# Redesigning a minibinder against the molybdopterin synthase sulfur carrier subunit

Target, the sulfur carrier subunit from Planctomycetota: MQHLSDADRRRGRQTHLAPRPVPRAGLRPHARTGRPPQETHSRSGIIMIFHVRLFARARDLGGADHAALDLPNGATVADMRRRLVALHPQLADLAGKCAVAVDAEFADDNRVLTEGAEIALLPPVSGG

Starting binder, 68 residues: RRLRKDGARSSDDAALIEIMRRIYRRALRKAIEELLRNGGATDEEIRRLRRRFRRRFRRALRDFLSSR

This is the structural model for those sequences.
């Protein structure tokens, strides 16, 4: 009966984020007095090599069945995408469209990568 | 399927299929565990869940293979 709610192409609200240059005060820092004293990833992360399996067009553009990426321990999938594009700029348009699997599970960009993780960049699938 | 040079395309498809199968199998297992944790499920409910995930897997696989 209530089979699917009508308009759900965007759950939600507004979506007019423009990639505008962020003024320094627009970073929503609470007490960002210029001391994010925190350790960079280098402190908590030994550099490790992750192998990302590539398929289809990503493999063709990357030139190999997988890409080796140096990332600190604690890096996220988002960091992995950025490093992949930094090493293979021809993947810039595709890398953000591909889904990522980590250890046989779809992973969002916040997923932290741990040593030995099985990572694959899956071909884009238009909603379906 | 048209393998000709070094079979790279055929082995690529096989590896993609295997990864996708593992993803959907793992997702199904988690869904079953959640269903059981929430009060148990009948065998029929579990079979229905398995069919739904299998159909999603086949659809996703078809999309990948036809778009390549």

The target site combines a nonpolar surface (Phe55, Ala101, Ala104, Phe106, Leu122, Pro123 and Val125) with charged residues, including Arg59, Glu105 and Glu118. The binder's first helix covers much of this surface and forms salt bridges with those charges, while its second helix meets target Pro123 and Val125.

All structures and binding effects here are computed, not measured. Each variant is made from the best design so far, called the reference, and compared with it.

1. G40Q replaces a binder loop glycine that has no lasting contact with the target. Our model suggests that it leaves recognition about the same. Gln40 also stays clear of the target, which probably explains the result, and the starting design remains the reference.

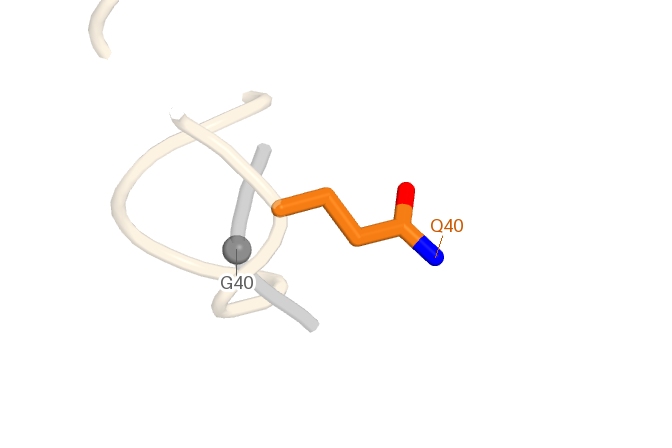
Close-up of G40Q, with the old residue gray and the new one orange; target residues, blue in close-ups, are too distant to appear. Here and below, any dashes link polar atoms that lie close in one sampled model; a bond that most other predictions lack is treated as absent in the text.

2. L16W, R22M and D63T alter both helices. Binder Leu16 rests on target Phe55 and Pro123, Arg22 on target Ala104 and Glu118, and Asp63 on target Val125. The variant is predicted to be a worse binder than the reference. It cannot be placed reliably on the target; tryptophan may be too bulky, and methionine cannot keep the salt bridge to Glu118.

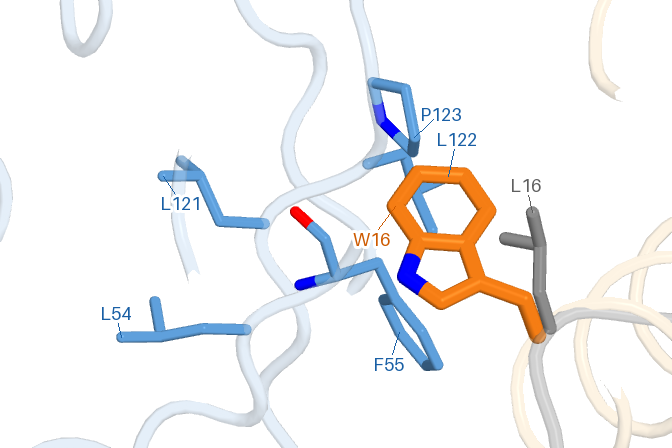
L16W overlaid on the reference pose, near target Phe55, Leu122 and Pro123.

3. D12E, A15V and K30V change the first helix. Binder Asp12 and Ala15 touch target Phe55, Asp12 also bonds to target Ala56 and Arg59, and Lys30 pairs with target Glu105. The prediction flags a possible affinity loss. No dependable pose emerges, but the missing lysine charge and valine's poor fit to helices are plausible causes.

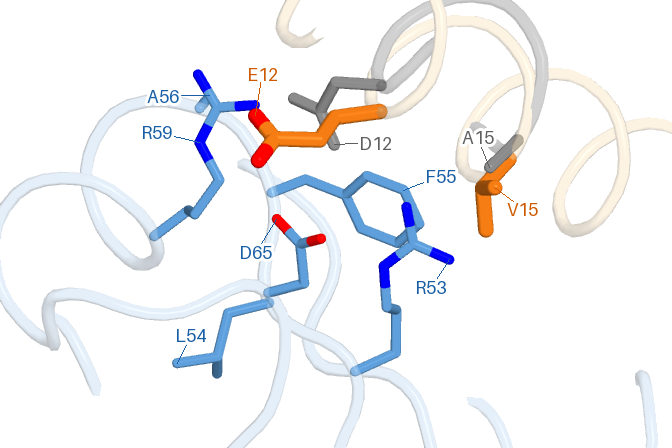
D12E and A15V overlaid on the reference pose, near target Phe55, Ala56 and Arg59.

4. L16F replaces the leucine lying against target Phe55 and Pro123. Applied to the reference, it is predicted to favor binding. Phe16 keeps both contacts and adds target Leu122, so its broad, flat ring appears to cover this nonpolar patch more fully. This variant becomes the reference.

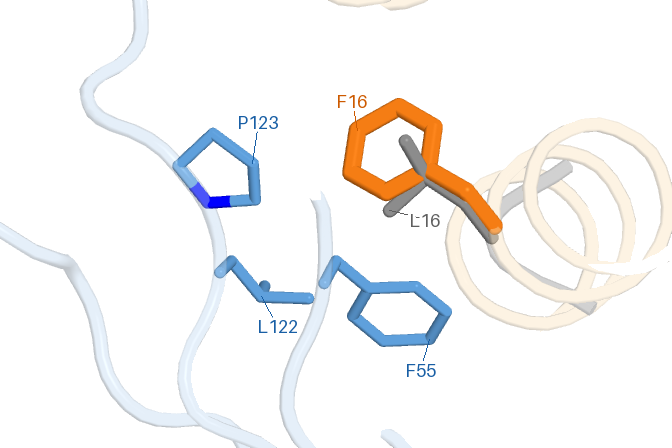
L16F with target Phe55, Leu122 and Pro123.

5. F16Q, I23L and R26Y replace that ring, the isoleucine against target Ala101, Ala104 and Phe106, and an arginine that hydrogen-bonds to the backbone of target Asp103. Our model suggests that together they severely hinder recognition. Their contacts are uncertain, though a polar glutamine probably suits the patch around target Phe55 poorly.

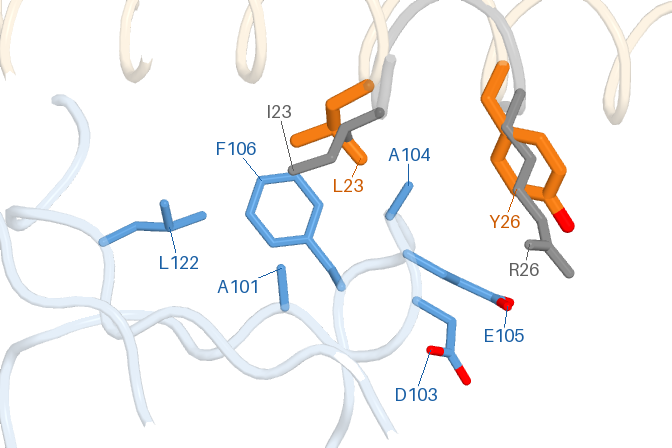
I23L and R26Y overlaid on the reference pose, near target Asp103, Ala104 and Phe106.

6. F64L changes the second-helix residue that touches target Ala56 and Pro123. The variant is predicted to be a far worse binder than the reference. Leu64 holds no lasting contact, and binder Asp12 stops packing against target Arg59. Since this replacement stands alone, it suggests that position 64 needs the reach of an aromatic ring as well as nonpolar character.

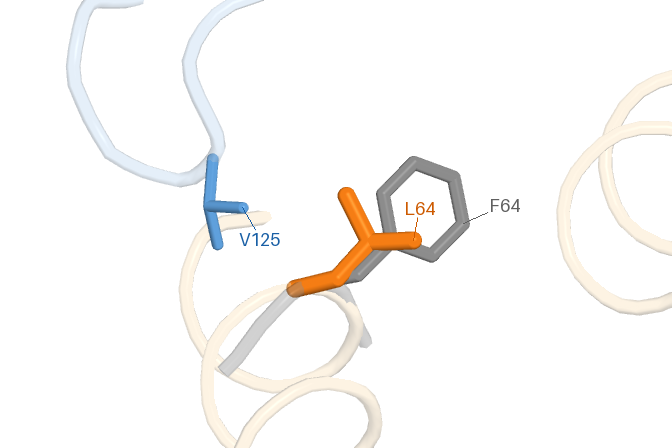
F64L near target Val125, with the old binder overlaid on the new pose.

7. A15Q, K30R and F64I alter contacts with target Phe55, Glu105, and the Ala56 and Pro123 pair, respectively. The prediction flags a possible large affinity loss. The binder's placement is unclear. Arginine preserves the charge at 30, whereas isoleucine removes the ring at 64, which may repeat the problem seen with leucine.

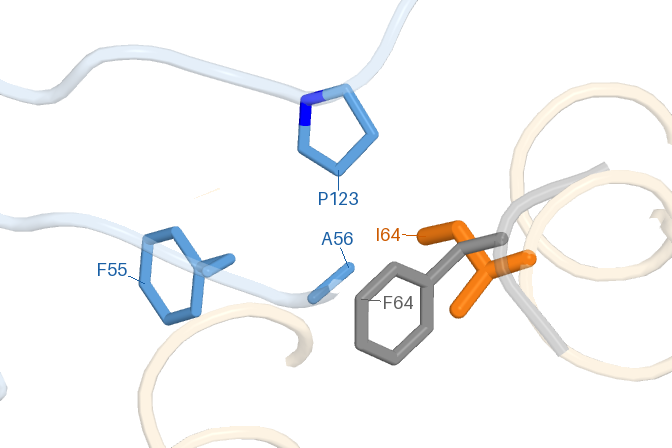
F64I overlaid on the reference pose, near target Phe55, Ala56 and Pro123.

8. F16M, M20R and I23L replace the nonpolar contacts at 16 and 23, along with a methionine between them that only grazes target Phe106 and Leu122. Applied to the reference, they are expected to disfavor binding strongly. No reliable complex results; burying a charge while giving up the Phe16 ring could be responsible.

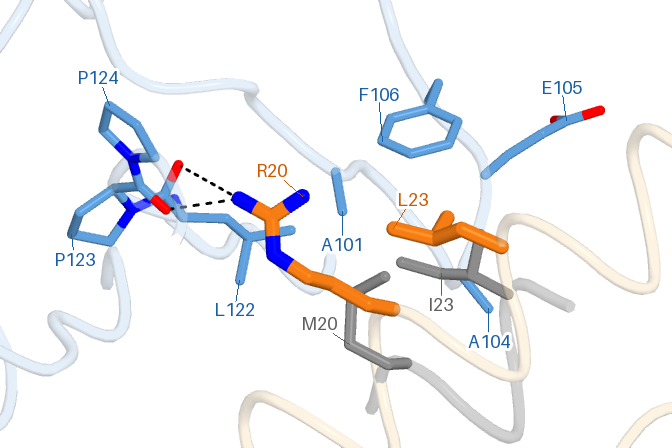
I23L and M20R with target Ala104, Phe106 and Leu122.

9. A15M, R22Q and D63S replace the alanine on target Phe55, the arginine paired with target Glu118, and an aspartate now hydrogen-bonded to target Ser126. Our model suggests that they greatly hinder recognition. The geometry is unresolved, but glutamine gives up the salt bridge, and methionine may crowd a space that fits alanine.

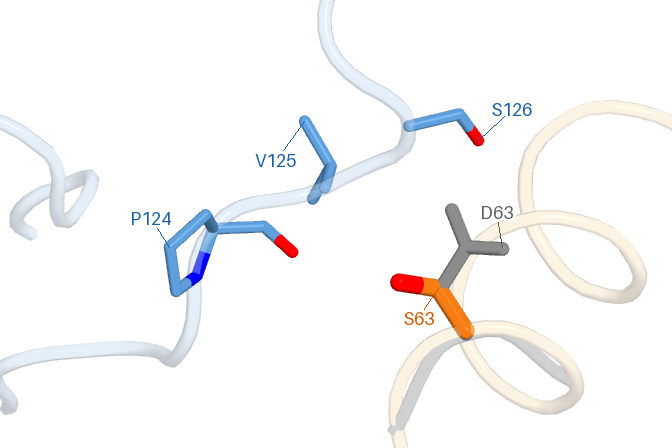
D63S overlaid on the reference pose, near target Pro124, Val125 and Ser126.

10. M20K, I23V and F64L change side chains near target Leu122, Ala101 and Pro123, respectively. The variant is predicted to bind far less well than the reference and has no trustworthy pose. F64L is damaging by itself and could account for this, so the effects of the added charge and smaller valine remain unknown.

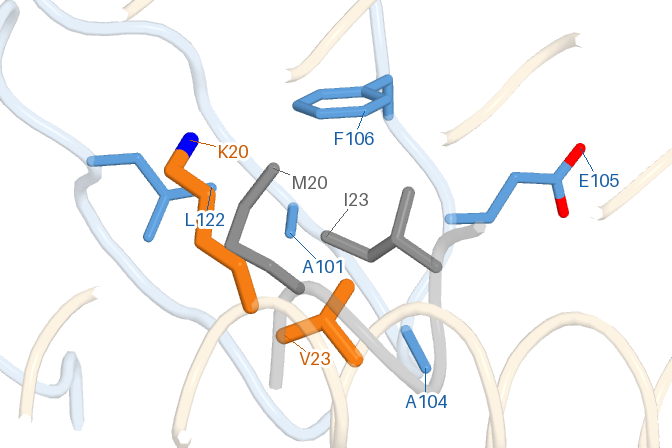
I23V and M20K with target Ala101, Phe106 and Leu122.

11. G7P, I23V and L36E all lie in the first helix. Of the old residues, only Ile23 steadily touches the target, at Ala101, Ala104 and Phe106. The prediction flags a possible affinity loss. Val23 no longer reaches target Ala101, and binder Asp12 loses its packing against target Arg59. The shorter side chain may leave a gap, although proline could also disturb the helix.

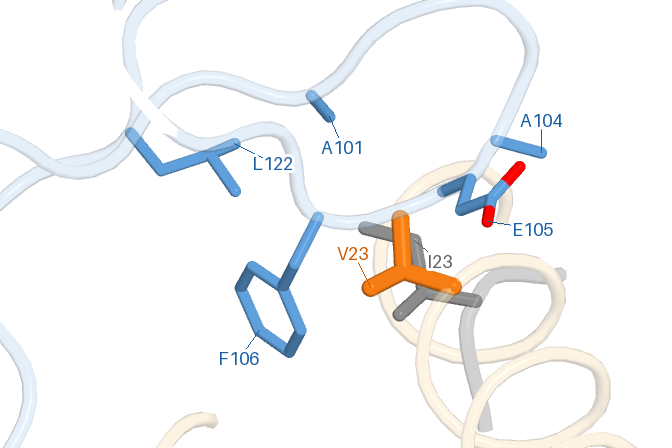
I23V with target Ala101, Ala104 and Phe106.

12. M20Y, I23M and R26Y replace residues along successive helical turns, facing the target surface around Asp103, Ala104 and Phe106. Applied to the reference, they are predicted to disfavor binding sharply. The new contacts cannot be assigned, but two tyrosines and a flexible methionine may fit this surface poorly.

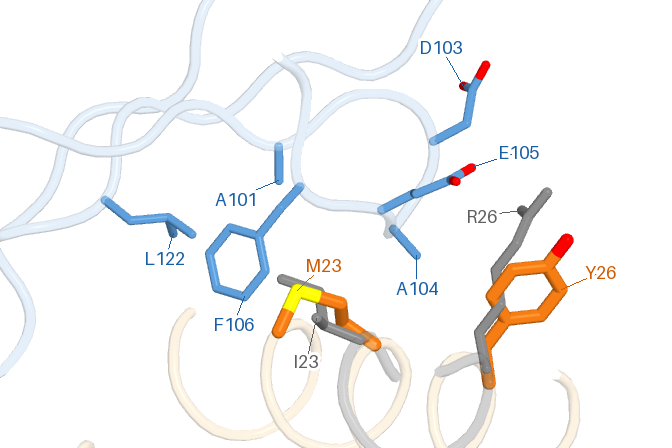
I23M and R26Y overlaid on the reference pose, near target Asp103, Ala104 and Phe106.

13. F16I, R22S and R26P replace the ring on target Phe55 and the arginines reaching target Glu118 and Asp103. Our model suggests that recognition suffers greatly, and it finds no convincing pose. Proline within a helix removes a backbone hydrogen bond, which probably compounds the loss of the ring and the salt bridge.

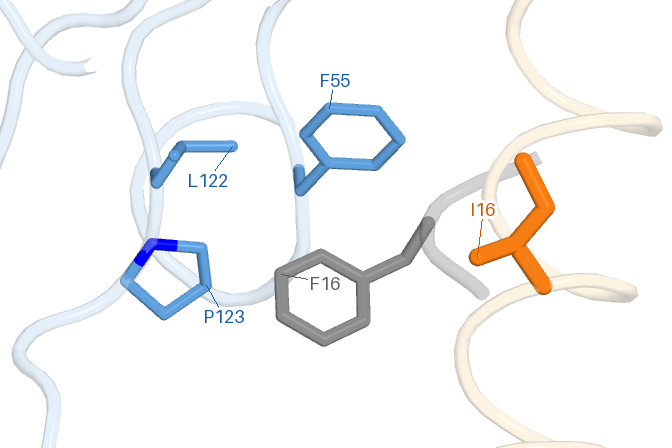
F16I overlaid on the reference pose, near target Phe55, Leu122 and Pro123.

14. A15F, R22L and I23S change the alanine against target Phe55 and two residues against target Ala104. The variant is predicted to be a much worse binder than the reference. Its placement is uncertain; crowding at 15, a lost charge pair at 22 and a small polar group at 23 could each contribute.

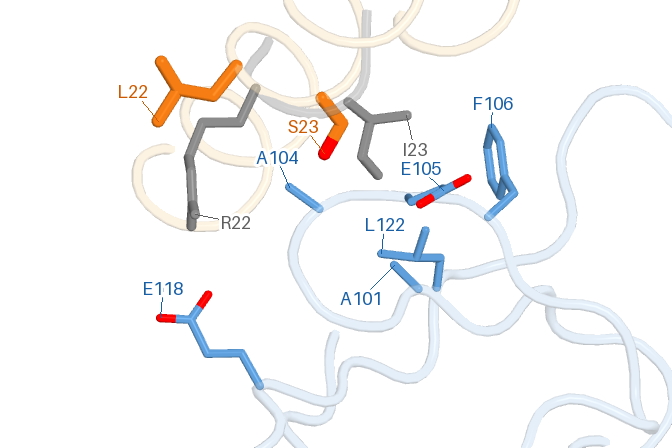
I23S and R22L overlaid on the reference pose, near target Ala104, Phe106 and Glu118.

15. D12H, R26P and F64M replace partners of target Arg59, Asp103 and Pro123, respectively. The prediction flags a possible large drop in affinity. Without a dependable structure, the likely causes come from chemistry: the acid at 12 and the ring at 64 disappear, and proline again interrupts the helix.

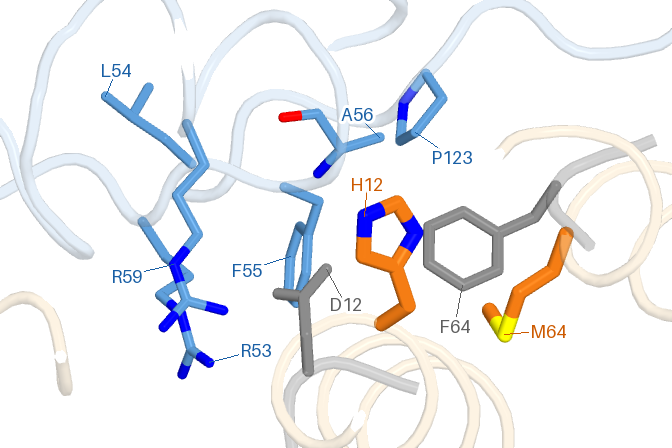
D12H and F64M overlaid on the reference pose, near target Phe55, Arg59 and Pro123.

16. G40Q, D63I and S67N replace two residues without lasting target contacts and Asp63, which hydrogen-bonds to target Ser126. Applied to the reference, they are predicted to favor binding. Ile63 lies against target Val125 instead, while binder Arg26 loses its bond to target Asp103. Nonpolar packing may outweigh the lost hydrogen bonds, though Asn67 could contribute; G40Q alone made little difference. All three enter the reference.

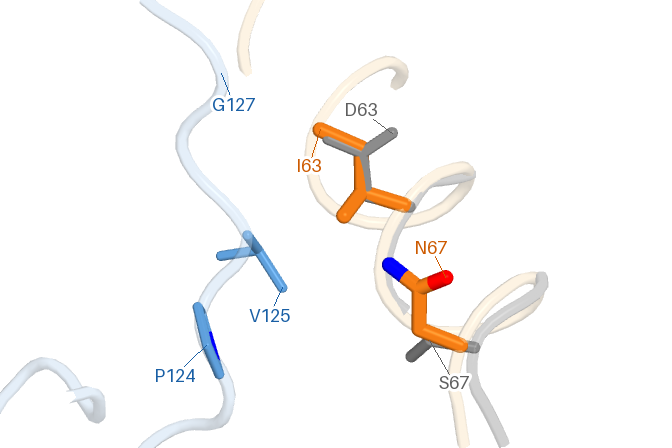
D63I and S67N near target Pro124, Val125 and Gly127, with the old binder overlaid on the new pose.

17. R1D, D12E and I23L replace a terminal arginine without steady contacts, an aspartate now paired with target Arg53 and Arg59, and the isoleucine on target Ala101, Ala104 and Phe106. Our model suggests that they hinder recognition. Glu12 keeps its bridge to target Arg59 and trades Arg53 for the Ala56 backbone. Leu23 adds target Glu105, and binder Phe64 regains target Ala56. These contacts do not readily explain the decline.

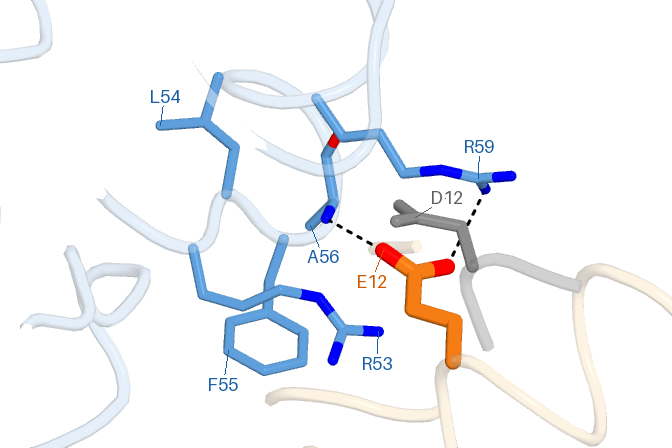
D12E with target Arg53, Phe55, Ala56 and Arg59.

18. D12I, M20F and R59A replace that same aspartate, the methionine now resting on target Leu122, and the binder's own Arg59, which bonds to the backbone of target Gly128. The variant is predicted to be a far worse binder than the reference. No pose is reliable, but isoleucine cannot pair with the target arginines, one plausible cause among the three changes.

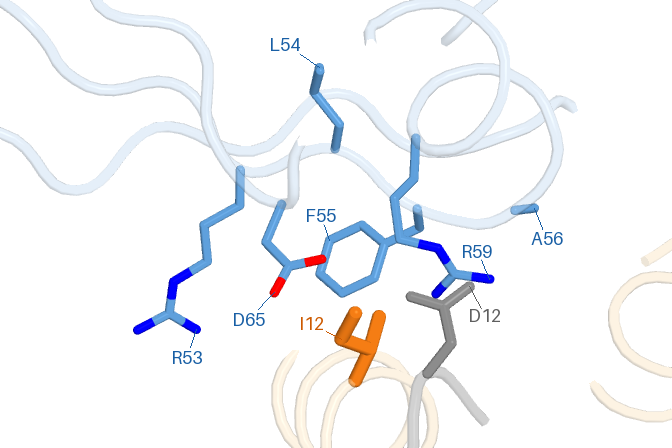
D12I with target Arg53, Phe55 and Arg59.

19. D12E, I19L and F64Y replace the acid paired with target Arg53 and Arg59, an isoleucine on target Phe55, and the ring on target Pro123. The prediction flags a possible affinity gain. Glu12 engages target Phe55, Ala56 and Arg59, Leu19 spans target Phe55 and Ala104, and Tyr64 stays on Pro123. Binder Arg4 gains a salt bridge to target Asp60, despite approaching the like charge of target Arg59. Broader packing at 19 may help, but no replacement is isolated. All three are carried forward.

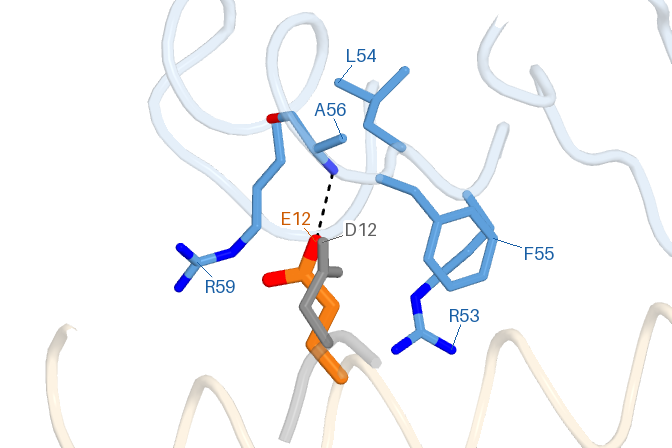
D12E beside target Arg53, Phe55, Ala56 and Arg59.

Variant 19 is the best design overall and is predicted to bind far better than the start. It carries D12E, L16F, I19L, G40Q, D63I, F64Y and S67N.

Final binder: RRLRKDGARSSEDAAFIELMRRIYRRALRKAIEELLRNGQATDEEIRRLRRRFRRRFRRALRIYLSNR

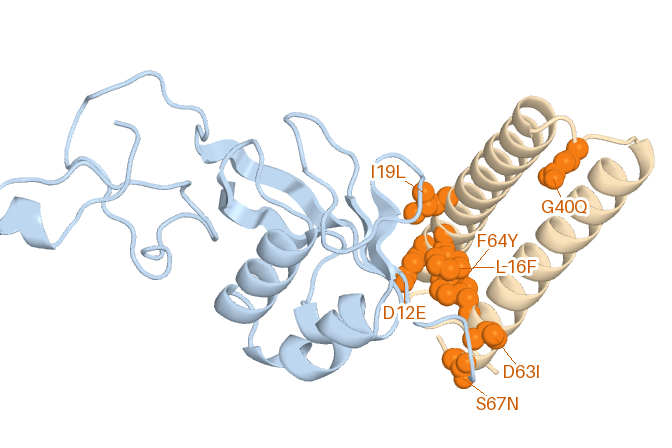
The final complex, with the target pale blue, the binder pale orange and side chains that differ from the start as orange spheres.

The predictions favor a continuous nonpolar binder face with aromatic rings at 16 and 64, covering target Phe55 and Pro123. These are the firmest lessons, because single replacements favor phenylalanine over leucine at both positions; tyrosine is also accommodated at 64. Combined replacements more tentatively support leucine at 19, methionine at 20 against target Leu122, isoleucine at 23 against target Ala104 and Phe106, and isoleucine at 63 against target Val125. Binder Tyr24 and Ala60 extend this face.

Around it, the predictions favor complementary charges: an acid at 12 for target Arg59, arginine at 22 for target Glu118, and lysine at 30 for target Glu105, with arginine retained at 26. They argue against losing either ring and, on the evidence of combined changes only, against enlarging Ala15, placing a positive charge at 20, shrinking Ile23 or putting proline in the first helix.